The starting design is a 69-residue minibinder modelled with two helices lying against a mostly helical face of its target, a bacterial flagellar basal-body/hook protein C-terminal domain-containing protein.

Target sequence: MSEAINTALSALRATLRKQDVTADNIANANTHDFKKSKASFEETSPAGVKVTISRVETPGTPLPTDEVIGEGHEMSNVSMEEELVDLITTQHAFAANIKTIQTEDEMQGTLLDIIA

Starting binder sequence: MDKEDVEYLFWIVMQMFLNMLVMMKIFLKMRKRGGDDEEIAETMELVSKVFMKQFEKDVREFERRRRRR

Predicted structure:
């Protein structure tokens, strides 16, 4: 299996994981005290993509009349606009990896059949 | 329809499938956390509008590619 196909499969898995993280953020955009997660892509050796999930601790907008210490009373720190843009960006990355796999598989298969 | 057209249509269908899965996940997650129906409907409407706009762009690009051939 070619290195290019392995790299694309790794990237595909990474984009699916990122899409899952974005879905979780969107679902909790109105959950008080919720802290969104961010999927960061890291290159693995020699080729491939690894996803690291981290929590973004930026404070949300404080809710009015919260005077009880120890109860989290902030709005989530989720920006719906940012998450929606991430959906589209991740969708494009997913689609690109699919096309790469399709193209590479066809070229490799044709050459191997000729040589064999 | 040639091979390139079939591959591009497959690509569009895969994107639709992914979008449906994402919307399903958001819906189920909001139901699990106890979101009310109005909040859930508003969120799903917003997400579906974004996906529909993207889908329309993909279809227009598919038709543009077919016209070149």
């Amino acid at each position: 299996m070619s290195e290019a196909i392995n790299t694309a499969l790794s990237a595909l898995r990474a984009t699916l994981r990122k899409q899952d993280v974005t879905a979780d953020n969107i679902a909790n955009a109105n959950t008080h005290d919720f802290k969104k997660s961010k999927a960061s892509f890291e290159e693995t050796s020699p080729a491939g993509v690894k996803v690291t999930i981290s929590r973004v601790e930026t404070p949300g907008t404080p809710l009015p009349t919260d005077e009880v210490i120890g109860e989290g009373h902030e709005m989530s720190n989720v920006s719906m606009e940012e998450e929606l843009v991430d959906l589209i960006t991740t969708q494009h990355a997913f689609a690109a990896n699919i096309k790469t796999i399709q193209t590479e598989d066809e070229m490799q298969g044709t050459l191997l059949d000729i040589i064999a | 329809m040639d091979k390139e057209d079939v591959e591009y249509l497959f690509w569009i269908v895969m994107q639709m499938f992914l979008n449906m899965l994402v919307m399903m996940k958001i819906f189920l997650k909001m139901r699990k956390r106890g979101g009310d129906d109005e909040e859930i409907a508003e969120t799903m409407e917003l997400v579906s509008k974004v996906f529909m706009k993207q889908f329309e762009k993909d279809v227009r690009e598919f038709e543009r590619r077919r016209r070149r051939r």

The binder's first helix runs from Trp11, on target Ala95 and Lys99, to Arg33, beside target Ala27 and Thr31. Its second helix covers target Met80, Leu84, Leu87 and Ile88. Every structure and outcome here reflects a computer model's view of the interface, with nothing measured in a lab. All mutations are in the binder, and each candidate is built from and compared with the working design, the best so far.

## Candidate 1: positions 3, 15 and 25

Do p.Lys3Tyr, p.Gln15Val and p.Lys25Arg leave the target bound more firmly? No, predicted binding is about as firm. Tyr3 makes no lasting contact, and Arg25 preserves the salt bridge to target Asp20. Val15 still touches target Gln91 but cannot hydrogen-bond to its backbone as glutamine does, which suggests that bond is dispensable.

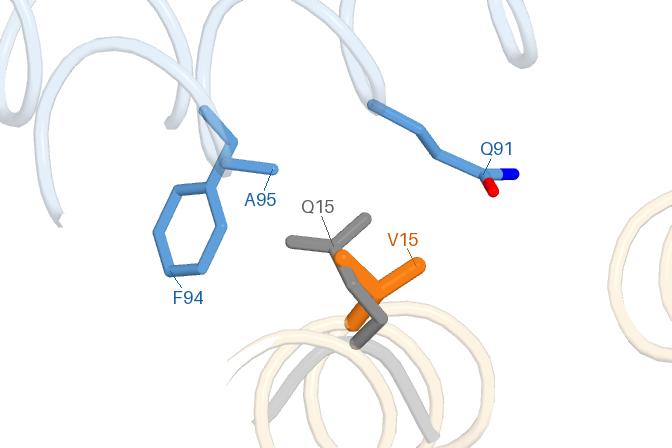
p.Gln15Val beside target Gln91, Phe94 and Ala95, with the old side chain gray, the new one orange and target residues blue. Only one of the repeated predictions is pictured each time, with dashes for its possible hydrogen bonds; the description keeps to bonds found in a majority of the models.

## Candidate 2: position 33

Is binding lower or higher after p.Arg33His? Far lower, by prediction. Arg33, in the first helix, hydrogen-bonds to target Thr31 and the backbone of Ala27. With the shorter, mostly uncharged histidine, the model cannot place the binder reliably, so reach or charge may matter here.

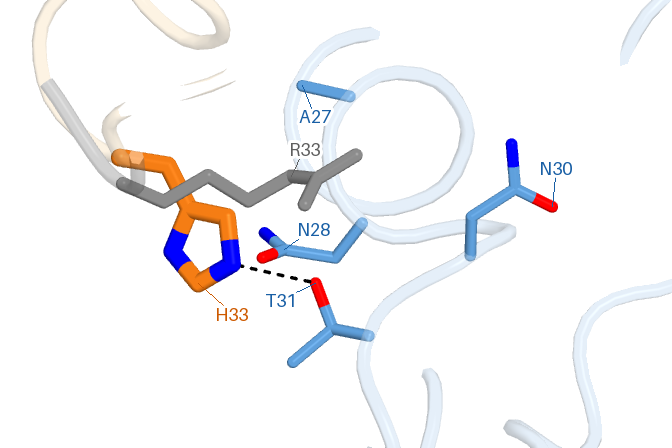
p.Arg33His near target Ala27, Asn28, Asn30 and Thr31.

## Candidate 3: positions 15 and 54

Would the binder hold on more firmly with p.Gln15Leu and p.Gln54Glu? No, the modelled hold is much as before. Leu15 trades a hydrogen bond for nonpolar contact with target Ala95, while Asn19 loses its bond to target Gln91. In the second helix, Glu54 still touches target Ile88 and bonds to His92.

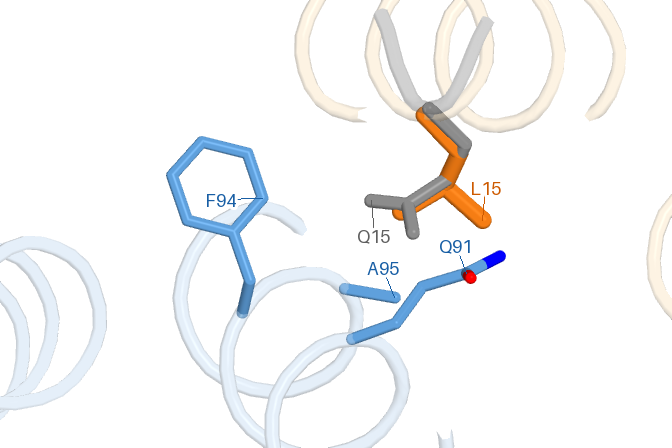
p.Gln15Leu beside target Gln91, Phe94 and Ala95.

## Candidate 4: position 39

Does p.Glu39Leu improve binding? No, it is a predicted regression. Glu39, in the second helix, both touches and hydrogen-bonds to Asn30 in a target loop. Leucine keeps only the touch, and the amide of Asn30 probably prefers a polar partner.

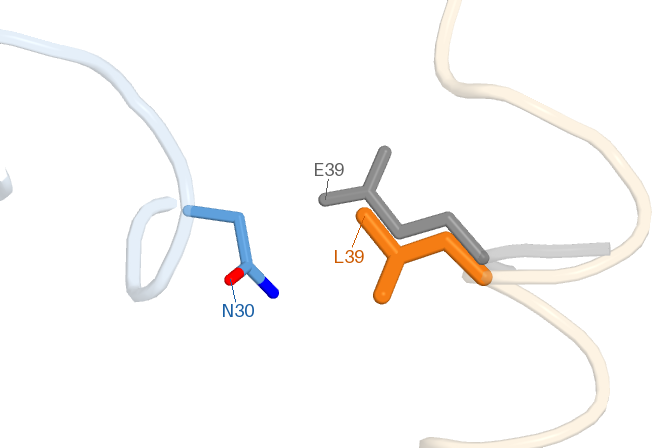
p.Glu39Leu beside target Asn30.

## Candidate 5: position 33

Is binding increased, decreased or unchanged by p.Arg33Tyr? Predicted binding is greatly decreased. No trustworthy arrangement emerges to replace the one in which arginine bonds to target Ala27 and Thr31. Tyrosine can donate a hydrogen bond too, but a stiff, neutral ring seems a poor substitute for a flexible, charged chain.

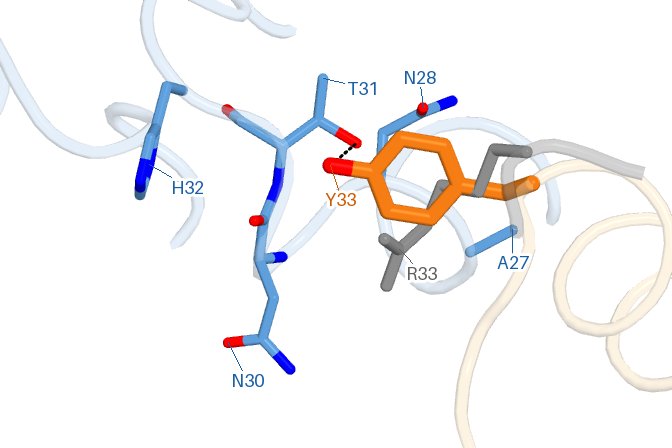
p.Arg33Tyr near target Ala27, Asn28, Asn30, Thr31 and His32.

## Candidate 6: position 26

Does p.Ile26Ala give a firmer grip? No, the computed grip is about the same. The binder's Ile26 rests on target Ala23, Ile26 and Ala27, and alanine still reaches the first two. Binder Val22, Val47 and Phe51 gain contacts with target Leu84 or Leu87, perhaps compensating for the smaller side chain.

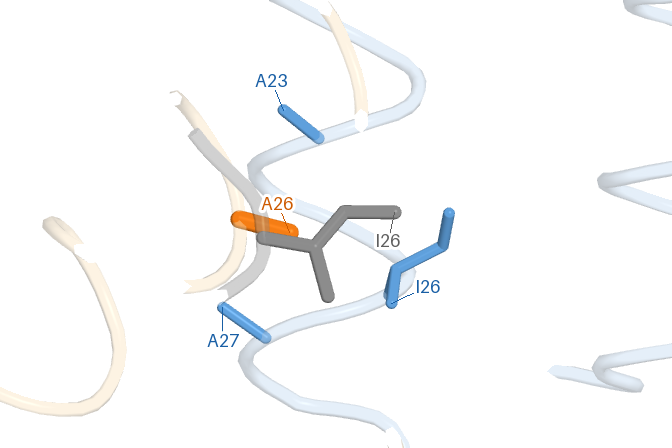
p.Ile26Ala against target Ala23, Ile26 and Ala27.

## Candidate 7: positions 7, 46 and 54

Is binding lower or higher after p.Glu7Asp, p.Leu46Arg and p.Gln54His? Higher, the model predicts, and this becomes the working design. Glu7 sits near the like-charged target Glu106, whereas the shorter Asp7 grazes target Gln102. Arg46 gives up leucine's contact with target Leu84, keeps Met80 and adds a salt bridge to Glu81. His54 stays on target Ile88 without glutamine's bond to His92. Better charge matching is a plausible explanation, but no single mutation can take the credit.

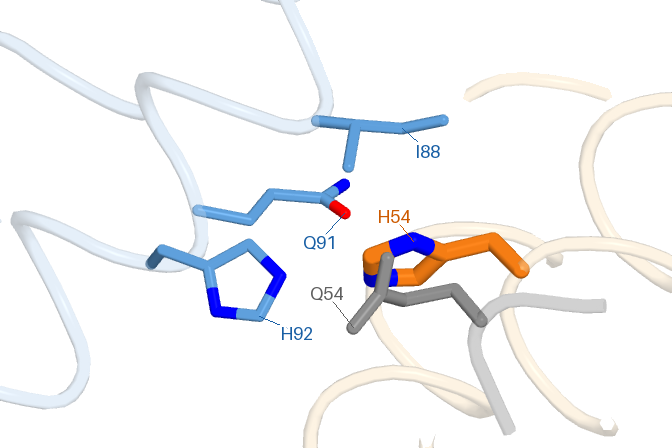
p.Gln54His near target Ile88, Gln91 and His92.

## Candidate 8: position 21

Would the binder hold on more firmly with p.Leu21His? Yes, more firmly in the prediction, so the working design gains His21. Leucine only brushes target Leu16 and Gln19, and histidine has no consistent partner, so local contacts do not explain the gain. Further along the first helix, Asp7 and Trp11 gain hydrogen bonds to target Gln102 and Ala95 respectively, and Met14 meets target Ile98, possibly through a shift in seating.

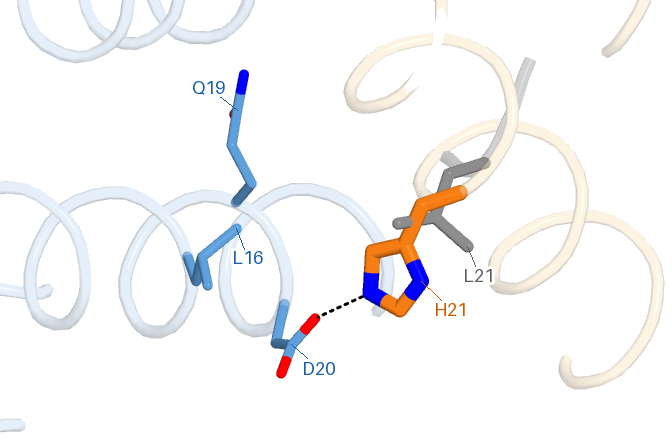
p.Leu21His near target Leu16, Gln19 and Asp20.

## Candidate 9: position 33

Is p.Arg33Lys an improvement? No, predicted binding is neither better nor worse. Arginine's bond to the backbone of target Ala27 gives way to lysine's contact with Asn28 and bond to Thr31. Unlike the two rings, lysine is long, flexible and positive, which may be what this site needs. The working design keeps Arg33.

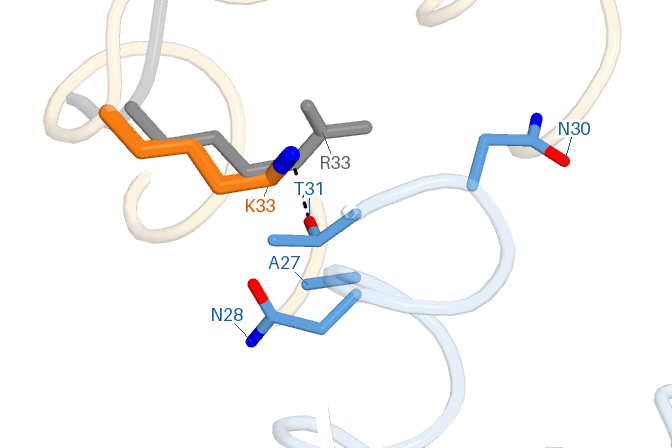
p.Arg33Lys near target Ala27, Asn28, Asn30 and Thr31.

## Candidate 10: position 51

Does p.Phe51Glu increase binding, decrease it or leave it unchanged? It sharply decreases computed binding. Phe51, in the second helix, lies on target Leu87 and Ile88, and glutamate retains only Leu87. Pressing a charge against this greasy patch probably costs water contacts that nothing repays.

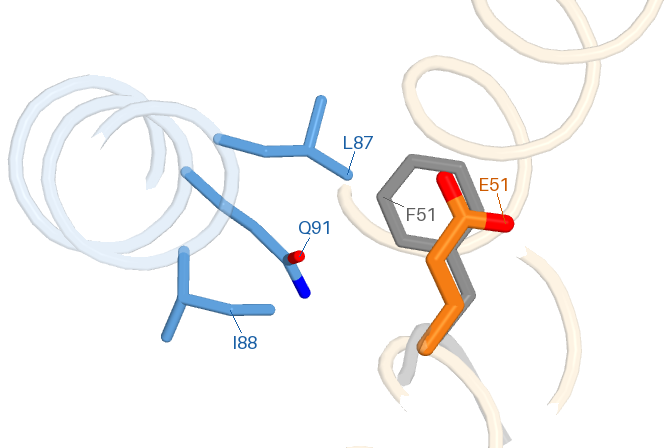
p.Phe51Glu beside target Leu87, Ile88 and Gln91.

## Candidate 11: positions 26, 33 and 50

Do p.Ile26Leu, p.Arg33His and p.Val50Leu leave the target more firmly bound? No, less firmly, according to the model. Leu26 shifts from target Ala23 toward Ala27, and Leu50 keeps valine's partners, target Leu84 and Ile88. His33 bonds to target Asn28 in place of the Ala27 backbone. Its earlier showing makes histidine a suspect, though the three effects cannot be separated.

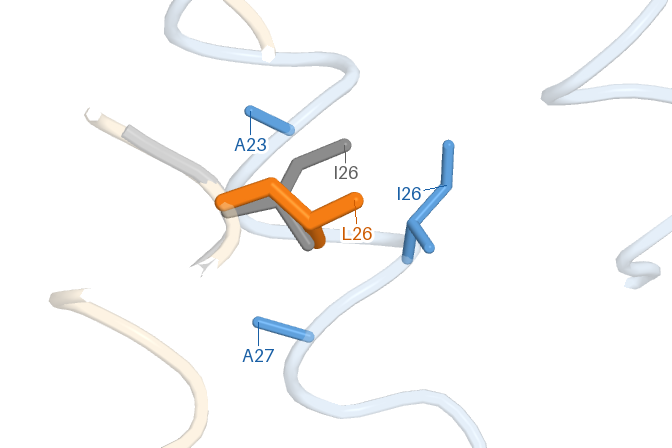
p.Ile26Leu against target Ala23, Ile26 and Ala27.

## Candidate 12: position 15

Is binding lower or higher after p.Gln15Ile? Neither, as the prediction is essentially the same. Isoleucine keeps glutamine's contacts with target Gln91 and Ala95. It cannot hydrogen-bond to Gln91, but the binder's Asn19 takes up that role, which may balance the loss. The working design stands.

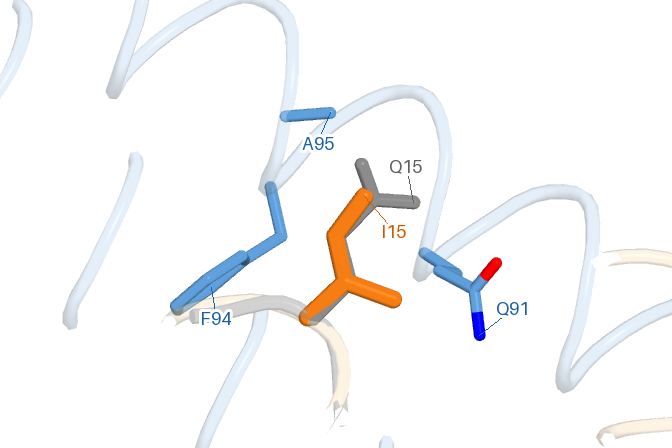
p.Gln15Ile beside target Gln91, Phe94 and Ala95.

## Candidate 13: positions 10 and 15

Would p.Phe10Tyr with p.Gln15Met give a firmer hold? No, the expected hold is weaker. Phe10 only skims target Gln102, while Tyr10 lies against target Leu111. Met15 behaves like isoleucine, touching target Gln91 and Ala95 as Asn19 takes over the hydrogen bond. These contacts offer no clear reason for the decline.

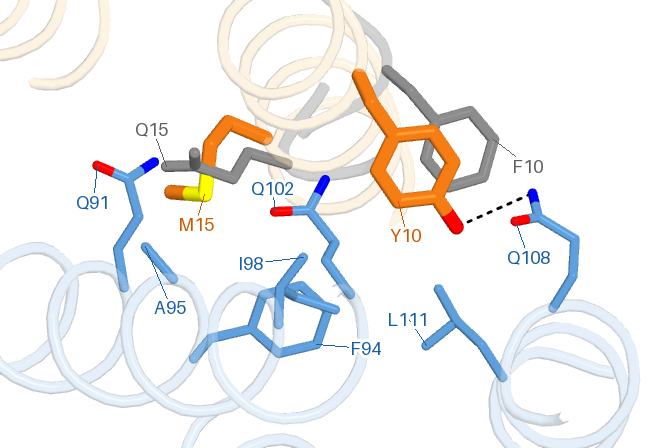
p.Gln15Met and p.Phe10Tyr with target Gln91, Ala95, Gln102 and Leu111 among the residues drawn.

## Candidate 14: positions 22, 26 and 39

Do p.Val22Met, p.Ile26Val and p.Glu39Leu improve binding? No, they bring a large predicted regression. Met22 extends beyond valine's partner, target Gln19, to Thr22, Ala23 and Leu87, and Val26 adds target Ala27, so more contact need not mean a better design. Leu39 again forfeits the bond to target Asn30. That mutation hurts on its own, and crowding by methionine might add to the cost.

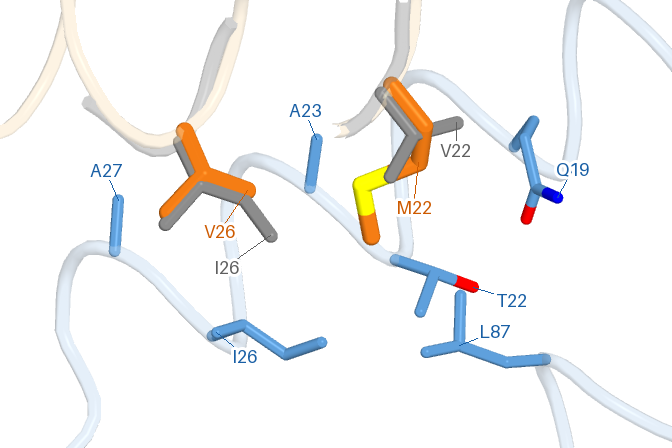
p.Val22Met and p.Ile26Val near target Gln19, Thr22, Ala23, Ile26, Ala27 and Leu87.

## Candidate 15: positions 18, 39 and 46

Is binding increased, decreased or unchanged by p.Leu18Thr, p.Glu39Ile and p.Leu46Arg's replacement, p.Arg46Thr? It is heavily decreased in the model. Position 18 leaves target Gln19 and Phe94 for Gln91, Ile39 cannot bond to target Asn30, and Thr46 loses target Met80 and the salt bridge to Glu81. Nonpolar packing, a hydrogen bond and a charge pair vanish together, and any of them could contribute.

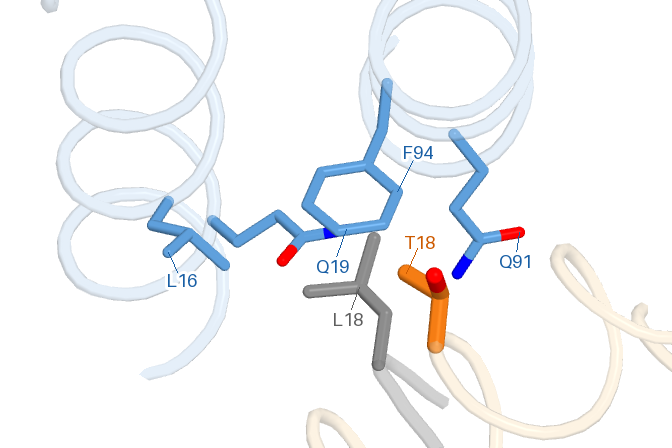
p.Leu18Thr near target Leu16, Gln19, Gln91 and Phe94.

## Candidate 16: positions 11 and 15

Do p.Trp11Ile and p.Gln15Ile leave the target bound more firmly? Yes, predicted binding is firmer, and both enter the working design. Trp11 touches target Ala95 and Ile98 and bonds to the Ala95 backbone. Ile11 drops that bond but also reaches target Lys99 and Gln102, perhaps because a compact side chain nestles better along the helix. Ile15 rests on target Gln91, whose hydrogen bond passes to Asn19. Since p.Gln15Ile alone makes little difference, the gain probably comes from Ile11 or the pairing.

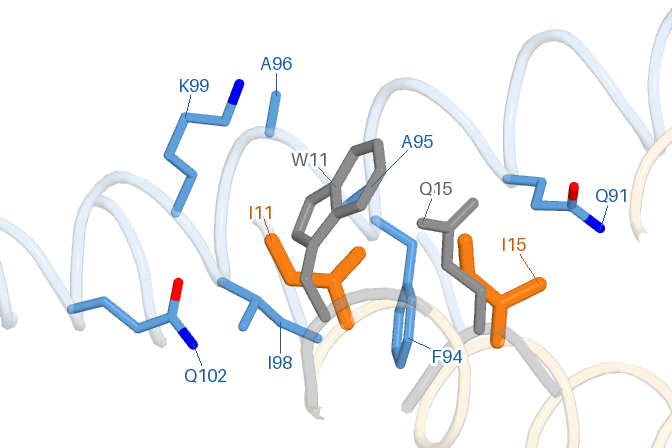
p.Trp11Ile and p.Gln15Ile with target Gln91, Ala95, Ile98, Lys99 and Gln102 among the residues drawn.

## Candidate 17: positions 10 and 26

Is binding lower or higher after p.Phe10Leu and p.Ile26Lys? Much lower, by prediction, and the model finds no dependable placement. In the working design, Phe10 touches target Ile98 and the binder's Ile26 covers target Ala23, Ile26 and Ala27. A charged lysine on that nonpolar patch is a likely cause, although neither mutation is tested alone.

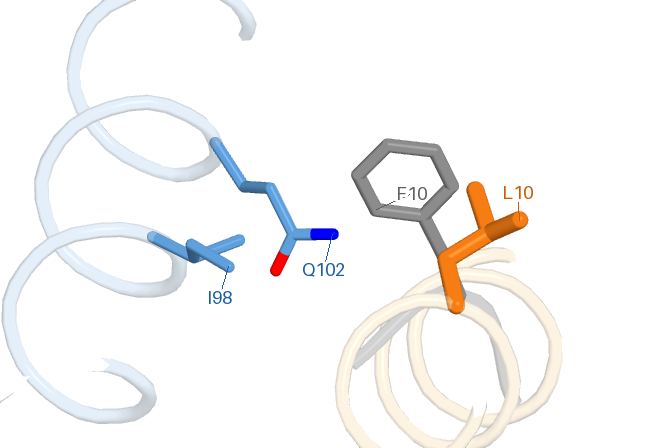
p.Phe10Leu near target Ile98 and Gln102, with the variant laid onto the earlier design's pose.

## The final design and what the target wants

The best design overall is candidate 16, which carries p.Glu7Asp, p.Trp11Ile, p.Gln15Ile, p.Leu21His, p.Leu46Arg and p.Gln54His. It is predicted to bind far better than the start, with a confidently modelled interface.

Final binder sequence: MDKEDVDYLFIIVMIMFLNMHVMMKIFLKMRKRGGDDEEIAETMERVSKVFMKHFEKDVREFERRRRRR

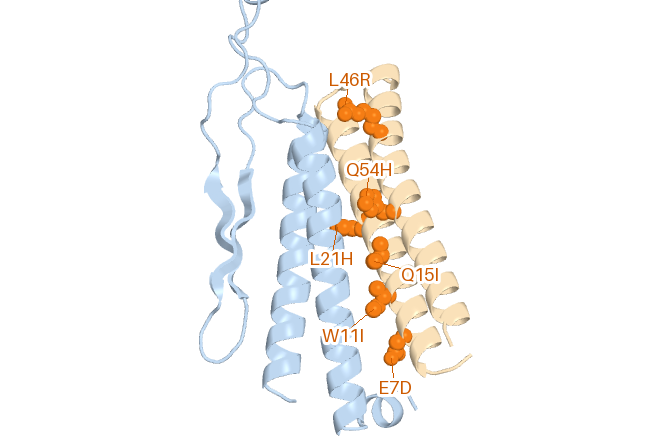
The whole final complex, with the target pale blue, the binder pale orange and side chains that differ from the start as orange spheres.

The predictions favor nonpolar side chains along the middle of the interface. On the binder's first helix, Phe10, Ile11, Met14 and Leu18 cover the target patch around Phe94, Ala95 and Ile98. Position 26 accepts isoleucine or alanine against target Ala23 and Ile26. On the second helix, Val50 and Phe51 cover target Leu84, Leu87 and Ile88. Position 15 can be nonpolar, with Asn19 supplying the hydrogen bond to target Gln91.

Around this core, the predictions favor matched polar partners: arginine or lysine at binder position 33 near the target's Ala27 to Thr31 stretch, and Glu39 for target Asn30. In the final model, Arg46, Lys25 and Lys29 form salt bridges with target Glu81, Asp20 and Asp24 respectively, and His21 now bonds to Asp20 as well, though the salt bridges are never tested singly. The changes to avoid, on these predictions, are a ring at 33, a nonpolar side chain at 39, and a charge on the nonpolar patches, as with glutamate at 51 and probably lysine at 26.